Mutating a nanobody against a Paenibacillus aceti S-layer protein

The target is an S-layer homology domain-containing protein from Paenibacillus aceti, possibly just one domain of it: MTREEMAVMLIRAYSLFIGEELNPAAATPFKDAGEIAPYARSFVDQAVDLGLLKGRGAVEFAPKSALTRAESAQVIVNLLGGLTH

The starting nanobody, numbered sequentially along the chain: QVQLQESGGGLVQAGGSLRLSCAASGRTLSLYSRGWFRQAPGKEREFVAAILGISGDTYDADSVKGRFAISRDNAKNTVYLQMNSLKPEDTAVYYCAAGPGRSSFGNPNNIKYWGQGTQVTVSS

Computed backbone of the complex, before any changes:
Amino acid sequence: MTREEMAVMLIRAYSLFIGEELNPAAATPFKDAGEIAPYARSFVDQAVDLGLLKGRGAVEFAPKSALTRAESAQVIVNLLGGLTH
Amino acid sequence: QVQLQESGGGLVQAGGSLRLSCAASGRTLSLYSRGWFRQAPGKEREFVAAILGISGDTYDADSVKGRFAISRDNAKNTVYLQMNSLKPEDTAVYYCAAGPGRSSFGNPNNIKYWGQGTQVTVSS
């Protein structure tokens, strides 16, 4: 699963858990923002805005890269931790 | 269904410190980012500081950077604003706020939940 695909899934899960539609987020300032597929752009912006996903390095998102096992585990732990309170 | 209650406001001399608390109740509280706005008489509410629910990352306004620090205790569903080196210009009603992400705090109209406010008065 690519990082931009994961952003879509995370935002859909988050919206379901809080029971609300999310407001649009500010566009992320990544140098590779043009590589983000149009279907994923708003989801990437929202995922970064929420802190569900972070950039890689100072200026990149890496939308086409696979999630590492560590990243996947950390994102799931953060989201599940929010559900307990 | 999030309810927010501020405490810790009061009168303090310039140079002094206060710690504000915002206790929250409701479901999925840790998924919401929480933070503080303030409103001086005759002015619009302005952002002070926020902490993201998911990541715990913090953000603060330039006017308070280095003087105020936001933190949280998830076990108590409470966020804190430690205010140091207070100035008369910090005099305002301080409101706790909750919203999904960082962009919620860029515009008060995007905030879903507000506390009732607590007065902070800094005398010279």
């Amino acid at each position: 699963m690519t990082r931009e695909e994961m952003a879509v899934m995370l935002i859909r899960a988050y919206s379901l858990f809080i029971g609300e539609e999310l407001n649009p987020a500010a566009a992320t300032p990544f140098k590779d923002a043009g590589e983000i597929a149009p279907y994923a752009r708003s989801f990437v912006d929202q995922a970064v805005d929420l802190g569900l996903l972070k950039g890689r390095g100072a200026v990149e998102f890496a939308p086409k890269s696979a999630l590492t096992r560590a990243e996947s585990a950390q994102v799931i732990v953060n989201l599940l931790g929010g559900l307990t309170h | 269904q999030v309810q927010l209650q501020e405490s810790g406001g009061g009168l303090v001399q310039a140079g002094g410190s206060l710690r504000l608390s915002c206790a929250a109740s409701g479901r999925t509280l840790s998924l919401y980012s929480r933070g503080w706005f303030r409103q001086a008489p005759g002015k619009e509410r302005e952002f002070v500081a926020a902490i993201l629910g998911i990541s715990g990352d913090t953000y603060d306004a330039d006017s308070v950077k280095g003087r105020f620090a936001i933190s949280r205790d998830n076990a108590k569903n409470t966020v804190y604003l430690q205010m140091n080196s207070l100035k008369p210009e910090d005099t305002a009603v301080y409101y706790c706020a909750a919203g999904p992400g960082r962009s919620s705090f860029g515009n008060p109209n995007n905030i879903k939940y507000w506390g009732q406010g607590t007065q902070v008065t800094v005398s010279s």

All structures here are computer models, and the binding outcomes are predicted from them rather than measured.

1. The starting design is the first template, and its CDR3 residue Y113 grazes target E20. How would Y113R change the interaction? It is predicted to make little difference, so the template stays. R113 forms a salt bridge with E20, but binder S30 stops packing on target H85. The cost of shedding water may offset the charge pair's benefit.

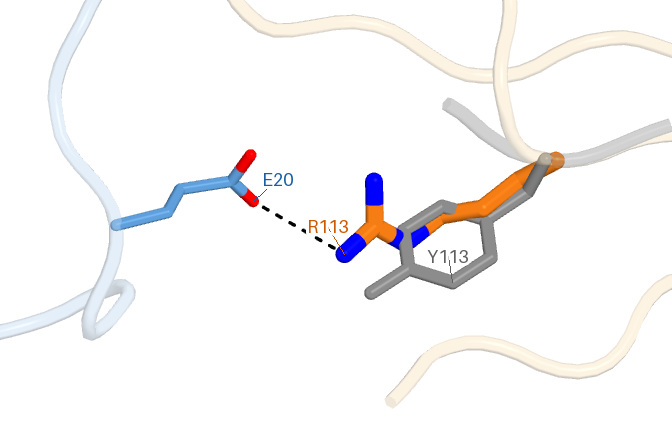
Y113R beside target E20, with the old side chain gray, the new one orange and the target blue. Dashes in these pictures mark polar contacts in a single prediction; only those that persist from model to model count as bonds in the text.

2. Binder P100 packs against target Y14 and L22, while T28, G101 and K112 only skim the target. Does the T28N/P100F/G101R/K112Y variant gain or lose affinity? It is predicted to lose a great deal. No reliable pose emerges, and no single mutation can be blamed.

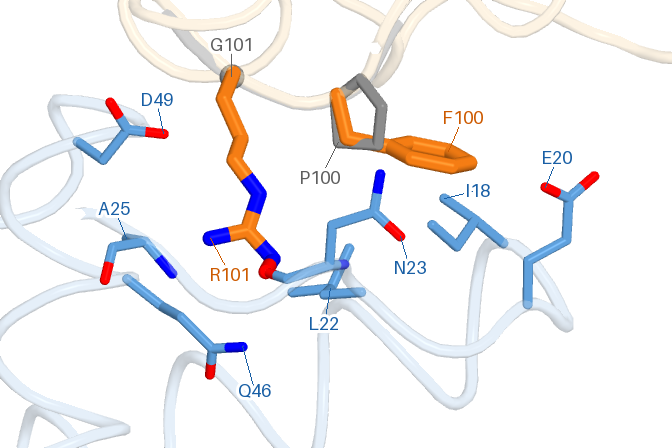
G101R and P100F near target E20, L22 and D49.

3. In CDR1, L31 packs against target Y14, I18 and G82; in CDR2, I54 contacts target Y14, G51, L52 and N78. Could L31W with I54H boost binding? No, predicted binding falls sharply. The model cannot place the binder confidently, perhaps because the rings fit poorly where aliphatic side chains sat.

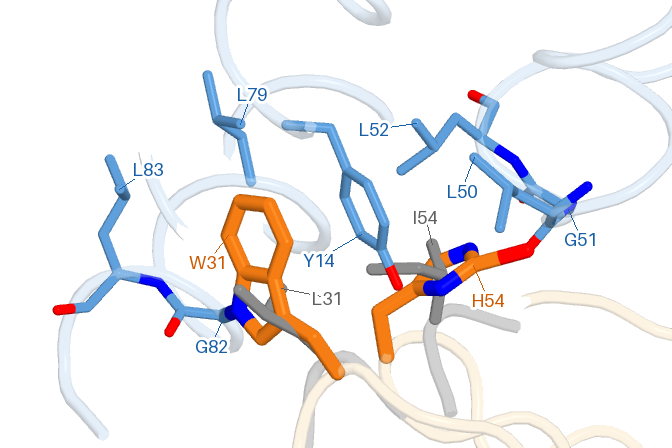
L31W and I54H near target Y14, L52 and G82.

4. Binder L29 hydrogen-bonds to target H85 through the backbone, Y32 contacts target I18 and E20, and L31 and P100 both touch target Y14. Is the L29E/L31T/Y32M/P100V variant going to bind worse? Yes, worse, by prediction. Its pose is uncertain, leaving the cause unresolved.

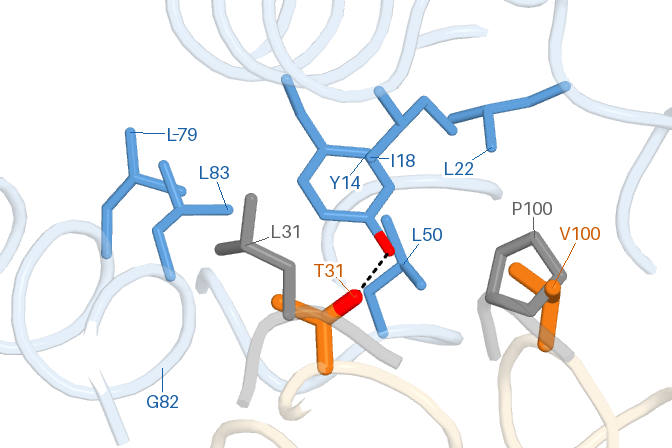
L31T and P100V near target Y14, I18 and L22.

5. CDR2 residue S55 rests against target G51. Is the S55N variant a stronger binder? Yes, it is predicted to be, and it becomes the template. N55 keeps the packing and adds a hydrogen bond to G51's backbone. The longer amide's reach probably outweighs the loss of binder L29's bond to target H85.

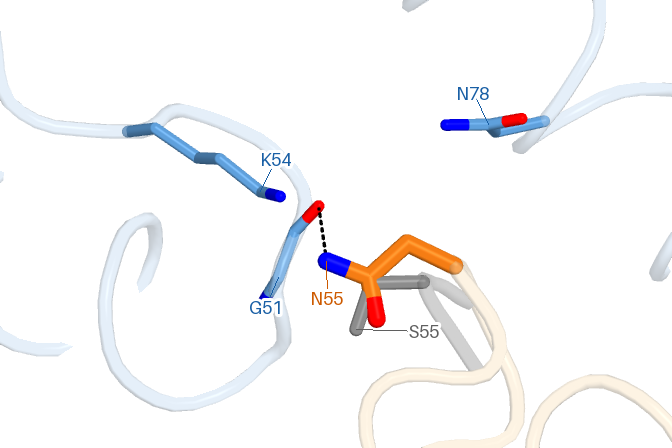
S55N near target G51, K54 and N78.

6. CDR3 residue S103 hydrogen-bonds to target D49 through both backbone and side chain. How would S103R change the interaction? It is expected to weaken it. Arginine reaches target A25 and the backbone of P24 instead of pairing with D49, and binder Y113 loses a bond to target E20. Serine's short hydroxyl seems better placed for the carboxylate.

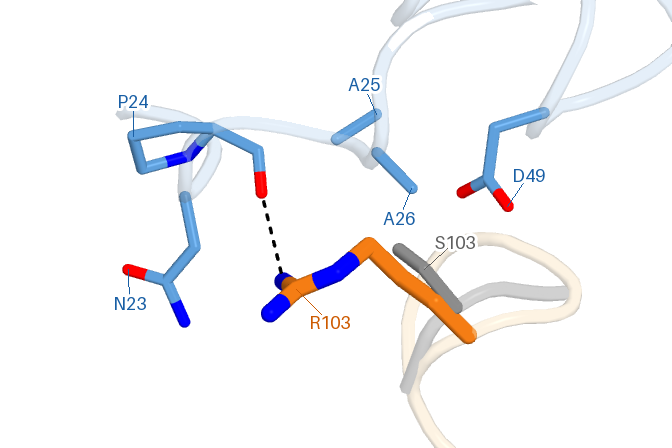
S103R near target P24, A25 and D49.

7. Binder L31 lies against target Y14, I18 and G82, N55 bonds to target G51, and T28 and G101 make only glancing contact. Does the T28A/L31F/N55L/G101A variant gain or lose affinity? It loses heavily in the prediction, with no dependable pose. Crowding at 31 and removal of the N55 amide are both plausible causes.

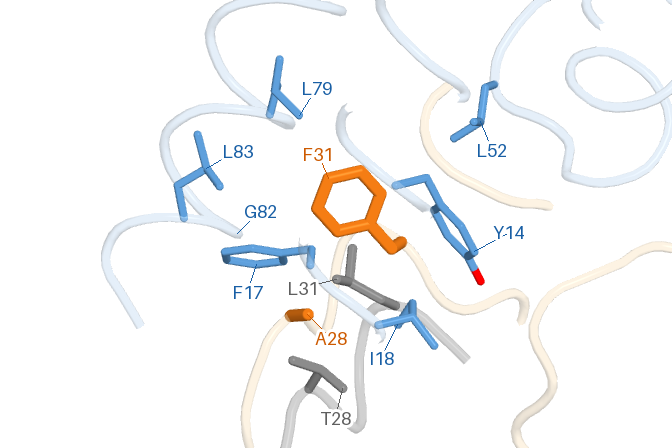
L31F and T28A near target Y14, I18 and G82.

8. Binder I54 packs around target Y14 and L52, S103 bonds to target D49, and the binder's own L52 and G101 brush target D49 and L50. Could L52I, I54S, G101K and S103A boost binding? No, they are predicted to reduce it greatly. No convincing complex forms, possibly because hydrophobic bulk and a bonding hydroxyl disappear together.

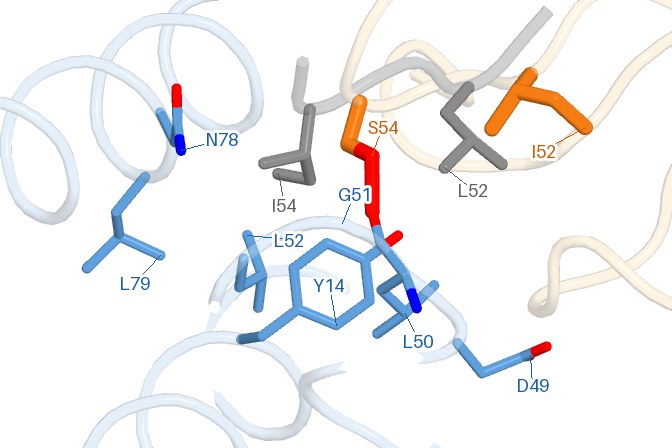
I54S and L52I near target Y14, L50 and L52.

9. Binder Y32 and Y113 hydrogen-bond to target E20, N55 to target G51, and S103 to target D49. Is the Y32L/N55S/S103Y/Y113L variant going to bind worse? Yes, far worse, the model predicts. The pose is unreliable; replacing several hydrogen-bonding side chains at once may be responsible.

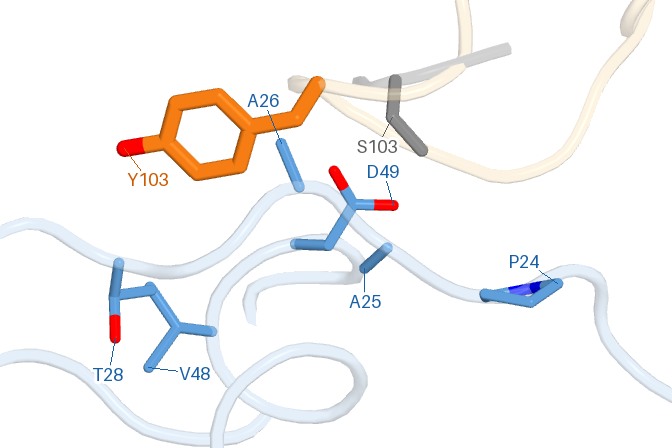
S103Y, overlaid on the template's pose, near target P24, A25 and D49.

10. Binder S30 touches target H85, L31 contacts target Y14, I18 and G82, P100 meets target Y14 and L22, and Y113 bonds to target E20. Is the S30G/L31G/P100L/Y113R variant a stronger binder? Yes, it is predicted to be stronger, and it becomes the template. G30 and G31 form backbone bonds with H85 and G82, respectively. L100 packs on E20 and L22, and R113 pairs with E20. Glycine may let CDR1 settle closer, though the mutations share the credit, and Y113R alone was neutral.

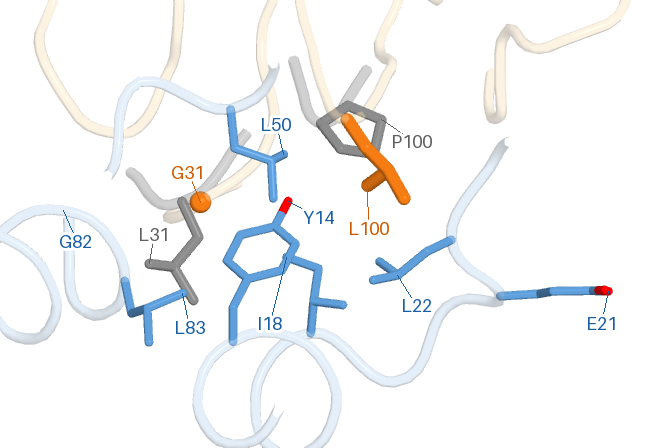
L31G and P100L near target Y14, L22 and G82.

11. Binder G30 now bonds to the backbone of target H85, and L100 lies against target E20 and L22. How would G30S with L100V change the interaction? It would weaken it, the model suggests. Those contacts give way to S30 on target L83 and V100 on target Y14, while binder K112 loses hold of target E20 and E21. Valine may be too short to reach that loop.

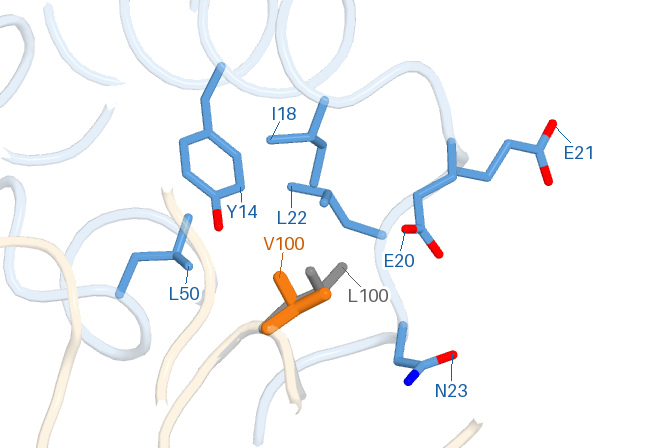
L100V near target Y14, E20 and L22.

12. Binder L52 barely meets target D49, L50 and G51, while N110 packs on target N23. Does the L52G/N110L variant gain or lose affinity? It gains predicted affinity and becomes the template. G52 makes no lasting contact, but L110 covers N23 and target P24, whose ring suits a nonpolar neighbor. Binder L100, R102 and S103 add hydrogen bonds to target Y14, D49 and N23, respectively, although N55 leaves G51. CDR3 apparently sits better, through either mutation or both.

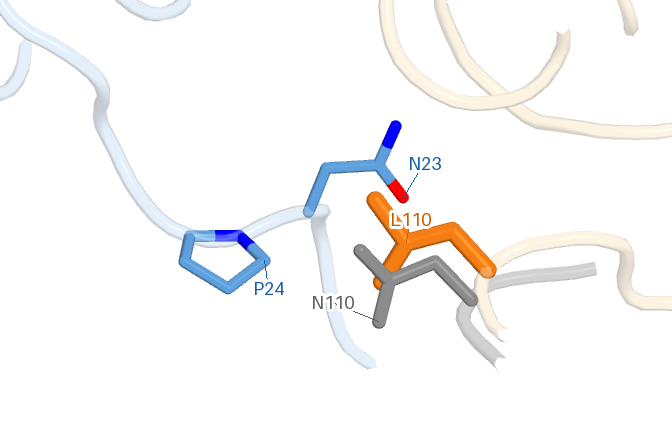
N110L beside target N23 and P24.

13. Binder G31 bonds through its backbone to target Y14 and G82, and D57 in CDR2 forms a salt bridge with target K54. Could G31T with D57E boost binding? No, modelled binding drops steeply. T31 packs on Y14, G82 and target L83 without those bonds, and E57 has no stable partner. Preserving charge does not preserve the bridge here, perhaps because length matters.

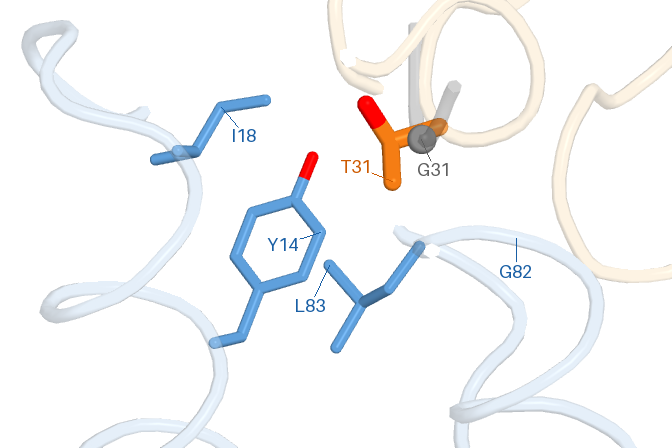
G31T near target Y14, G82 and L83.

14. The template's D57 still pairs with target K54. Is the D57S variant going to bind worse? Yes, it is predicted to bind much worse. Short, neutral serine holds no steady contact, and binder L100 and K112 lose contacts with target Y14 and E20, respectively. This lone mutation suggests the salt bridge anchors the wider interface.

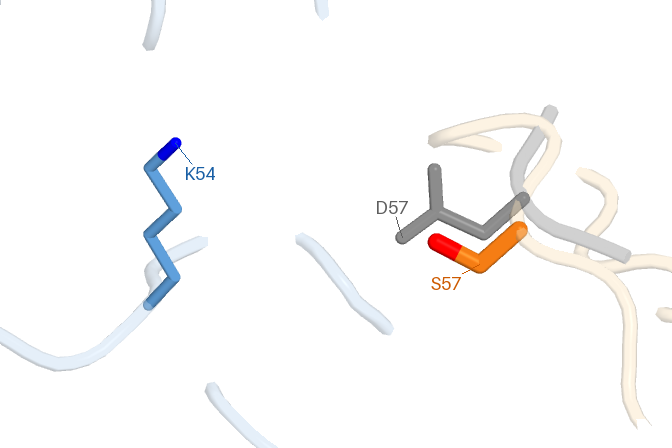
D57S beside target K54.

15. Binder G30 lightly touches target I18, G82, L83 and H85, and L110 covers target N23 and P24. Is the G30Y/L110R variant a stronger binder? No, it is expected to be far weaker. Y30 reaches target F17, N78, G81 and G82, and R110 bonds to P24's backbone. However, binder G31 and I54 both lose contacts with G82, so tyrosine may wedge the loops away.

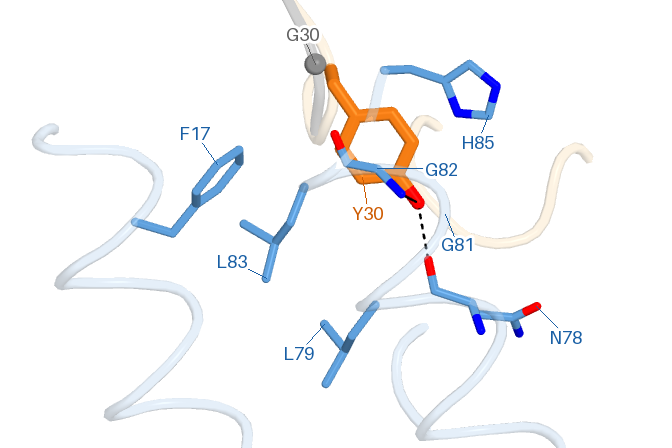
G30Y near target F17, N78 and G82.

16. Binder Y32 packs on target I18 and E20 and hydrogen-bonds to the latter, while S104 bonds to target N23. How would Y32E with S104G change the interaction? It is predicted to weaken it severely, leaving no trustworthy pose. Glutamate could repel E20, and glycine removes a hydroxyl, but their effects cannot be separated.

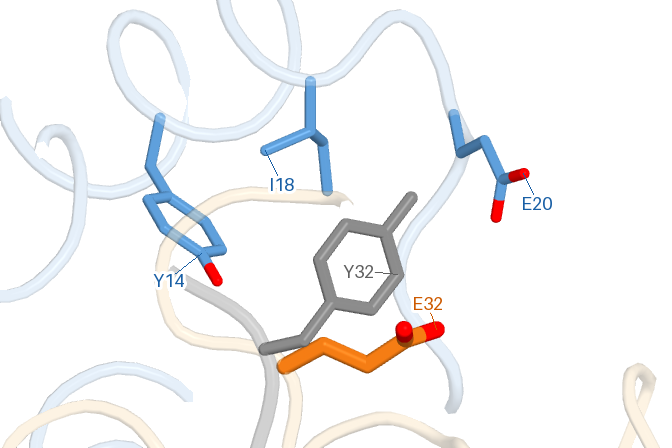
Y32E near target Y14, I18 and E20.

17. Binder L29 grazes target H85, G31 bonds to target Y14 and G82, R102's backbone bonds to target D49, and R113 pairs with target E20. Does the L29K/G31F/R102L/R113K variant gain or lose affinity? Predicted affinity falls a long way, and the pose is unresolved. Bulk at 31 is a suspect, as in earlier rounds with aromatics there.

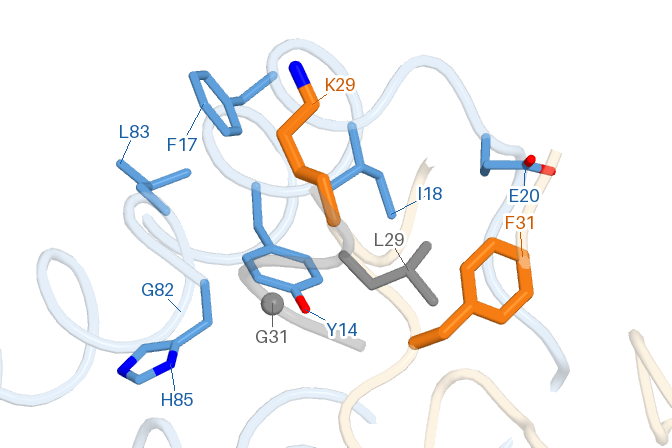
L29K and G31F near target Y14, G82 and H85.

18. Binder L100 packs against target I18 and L22, with a backbone bond to target Y14. Could L100M boost binding? No, it likely reduces predicted binding. M100 lies on target E20 and L22 without the Y14 bond, and binder R102 and S103 lose bonds to target D49 and N23, respectively. Leucine's branched shape may seat CDR3 better than flexible methionine.

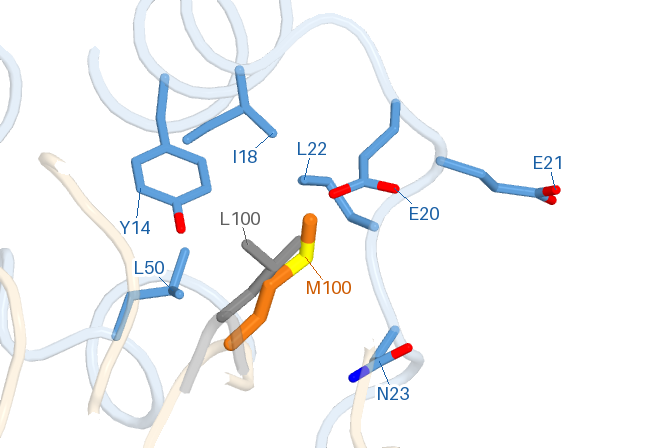
L100M near target Y14, I18 and L22.

The best design is the template from round 12, carrying S30G, L31G, L52G, S55N, P100L, N110L and Y113R. It has a confidently modelled interface and is predicted to bind far better than the start: QVQLQESGGGLVQAGGSLRLSCAASGRTLGGYSRGWFRQAPGKEREFVAAIGGINGDTYDADSVKGRFAISRDNAKNTVYLQMNSLKPEDTAVYYCAAGLGRSSFGNPNLIKRWGQGTQVTVSS

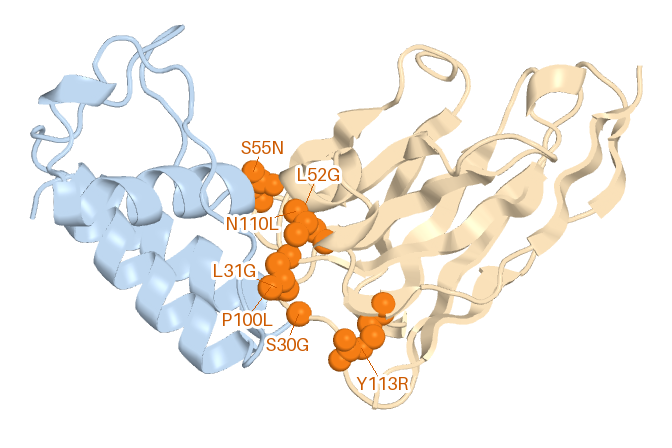
The final complex, with the target pale blue, the binder pale orange and side chains changed from the start as orange spheres.

The predictions favor aspartate at binder position 57 to meet target K54, serine at 103 for target D49 and N23, and leucine at 100 against target I18 and L22. Single mutations support each choice.

With less certainty, because they changed in combination, they favor glycines at 30 and 31 near the target's C-terminal helix, isoleucine at 54 on target Y14, L52 and L79, and leucine at 110 over target P24. Binder Y32, K112 and R113 surround target E20 with a ring, a hydroxyl and positive charges, while framework R72 and N74 meet target H85.

The models argue against aromatics at 30 or 31, an acid at 32, bulk at 103 and any of the tested replacements for D57. New contacts seem to help mainly when the existing anchors stay in place.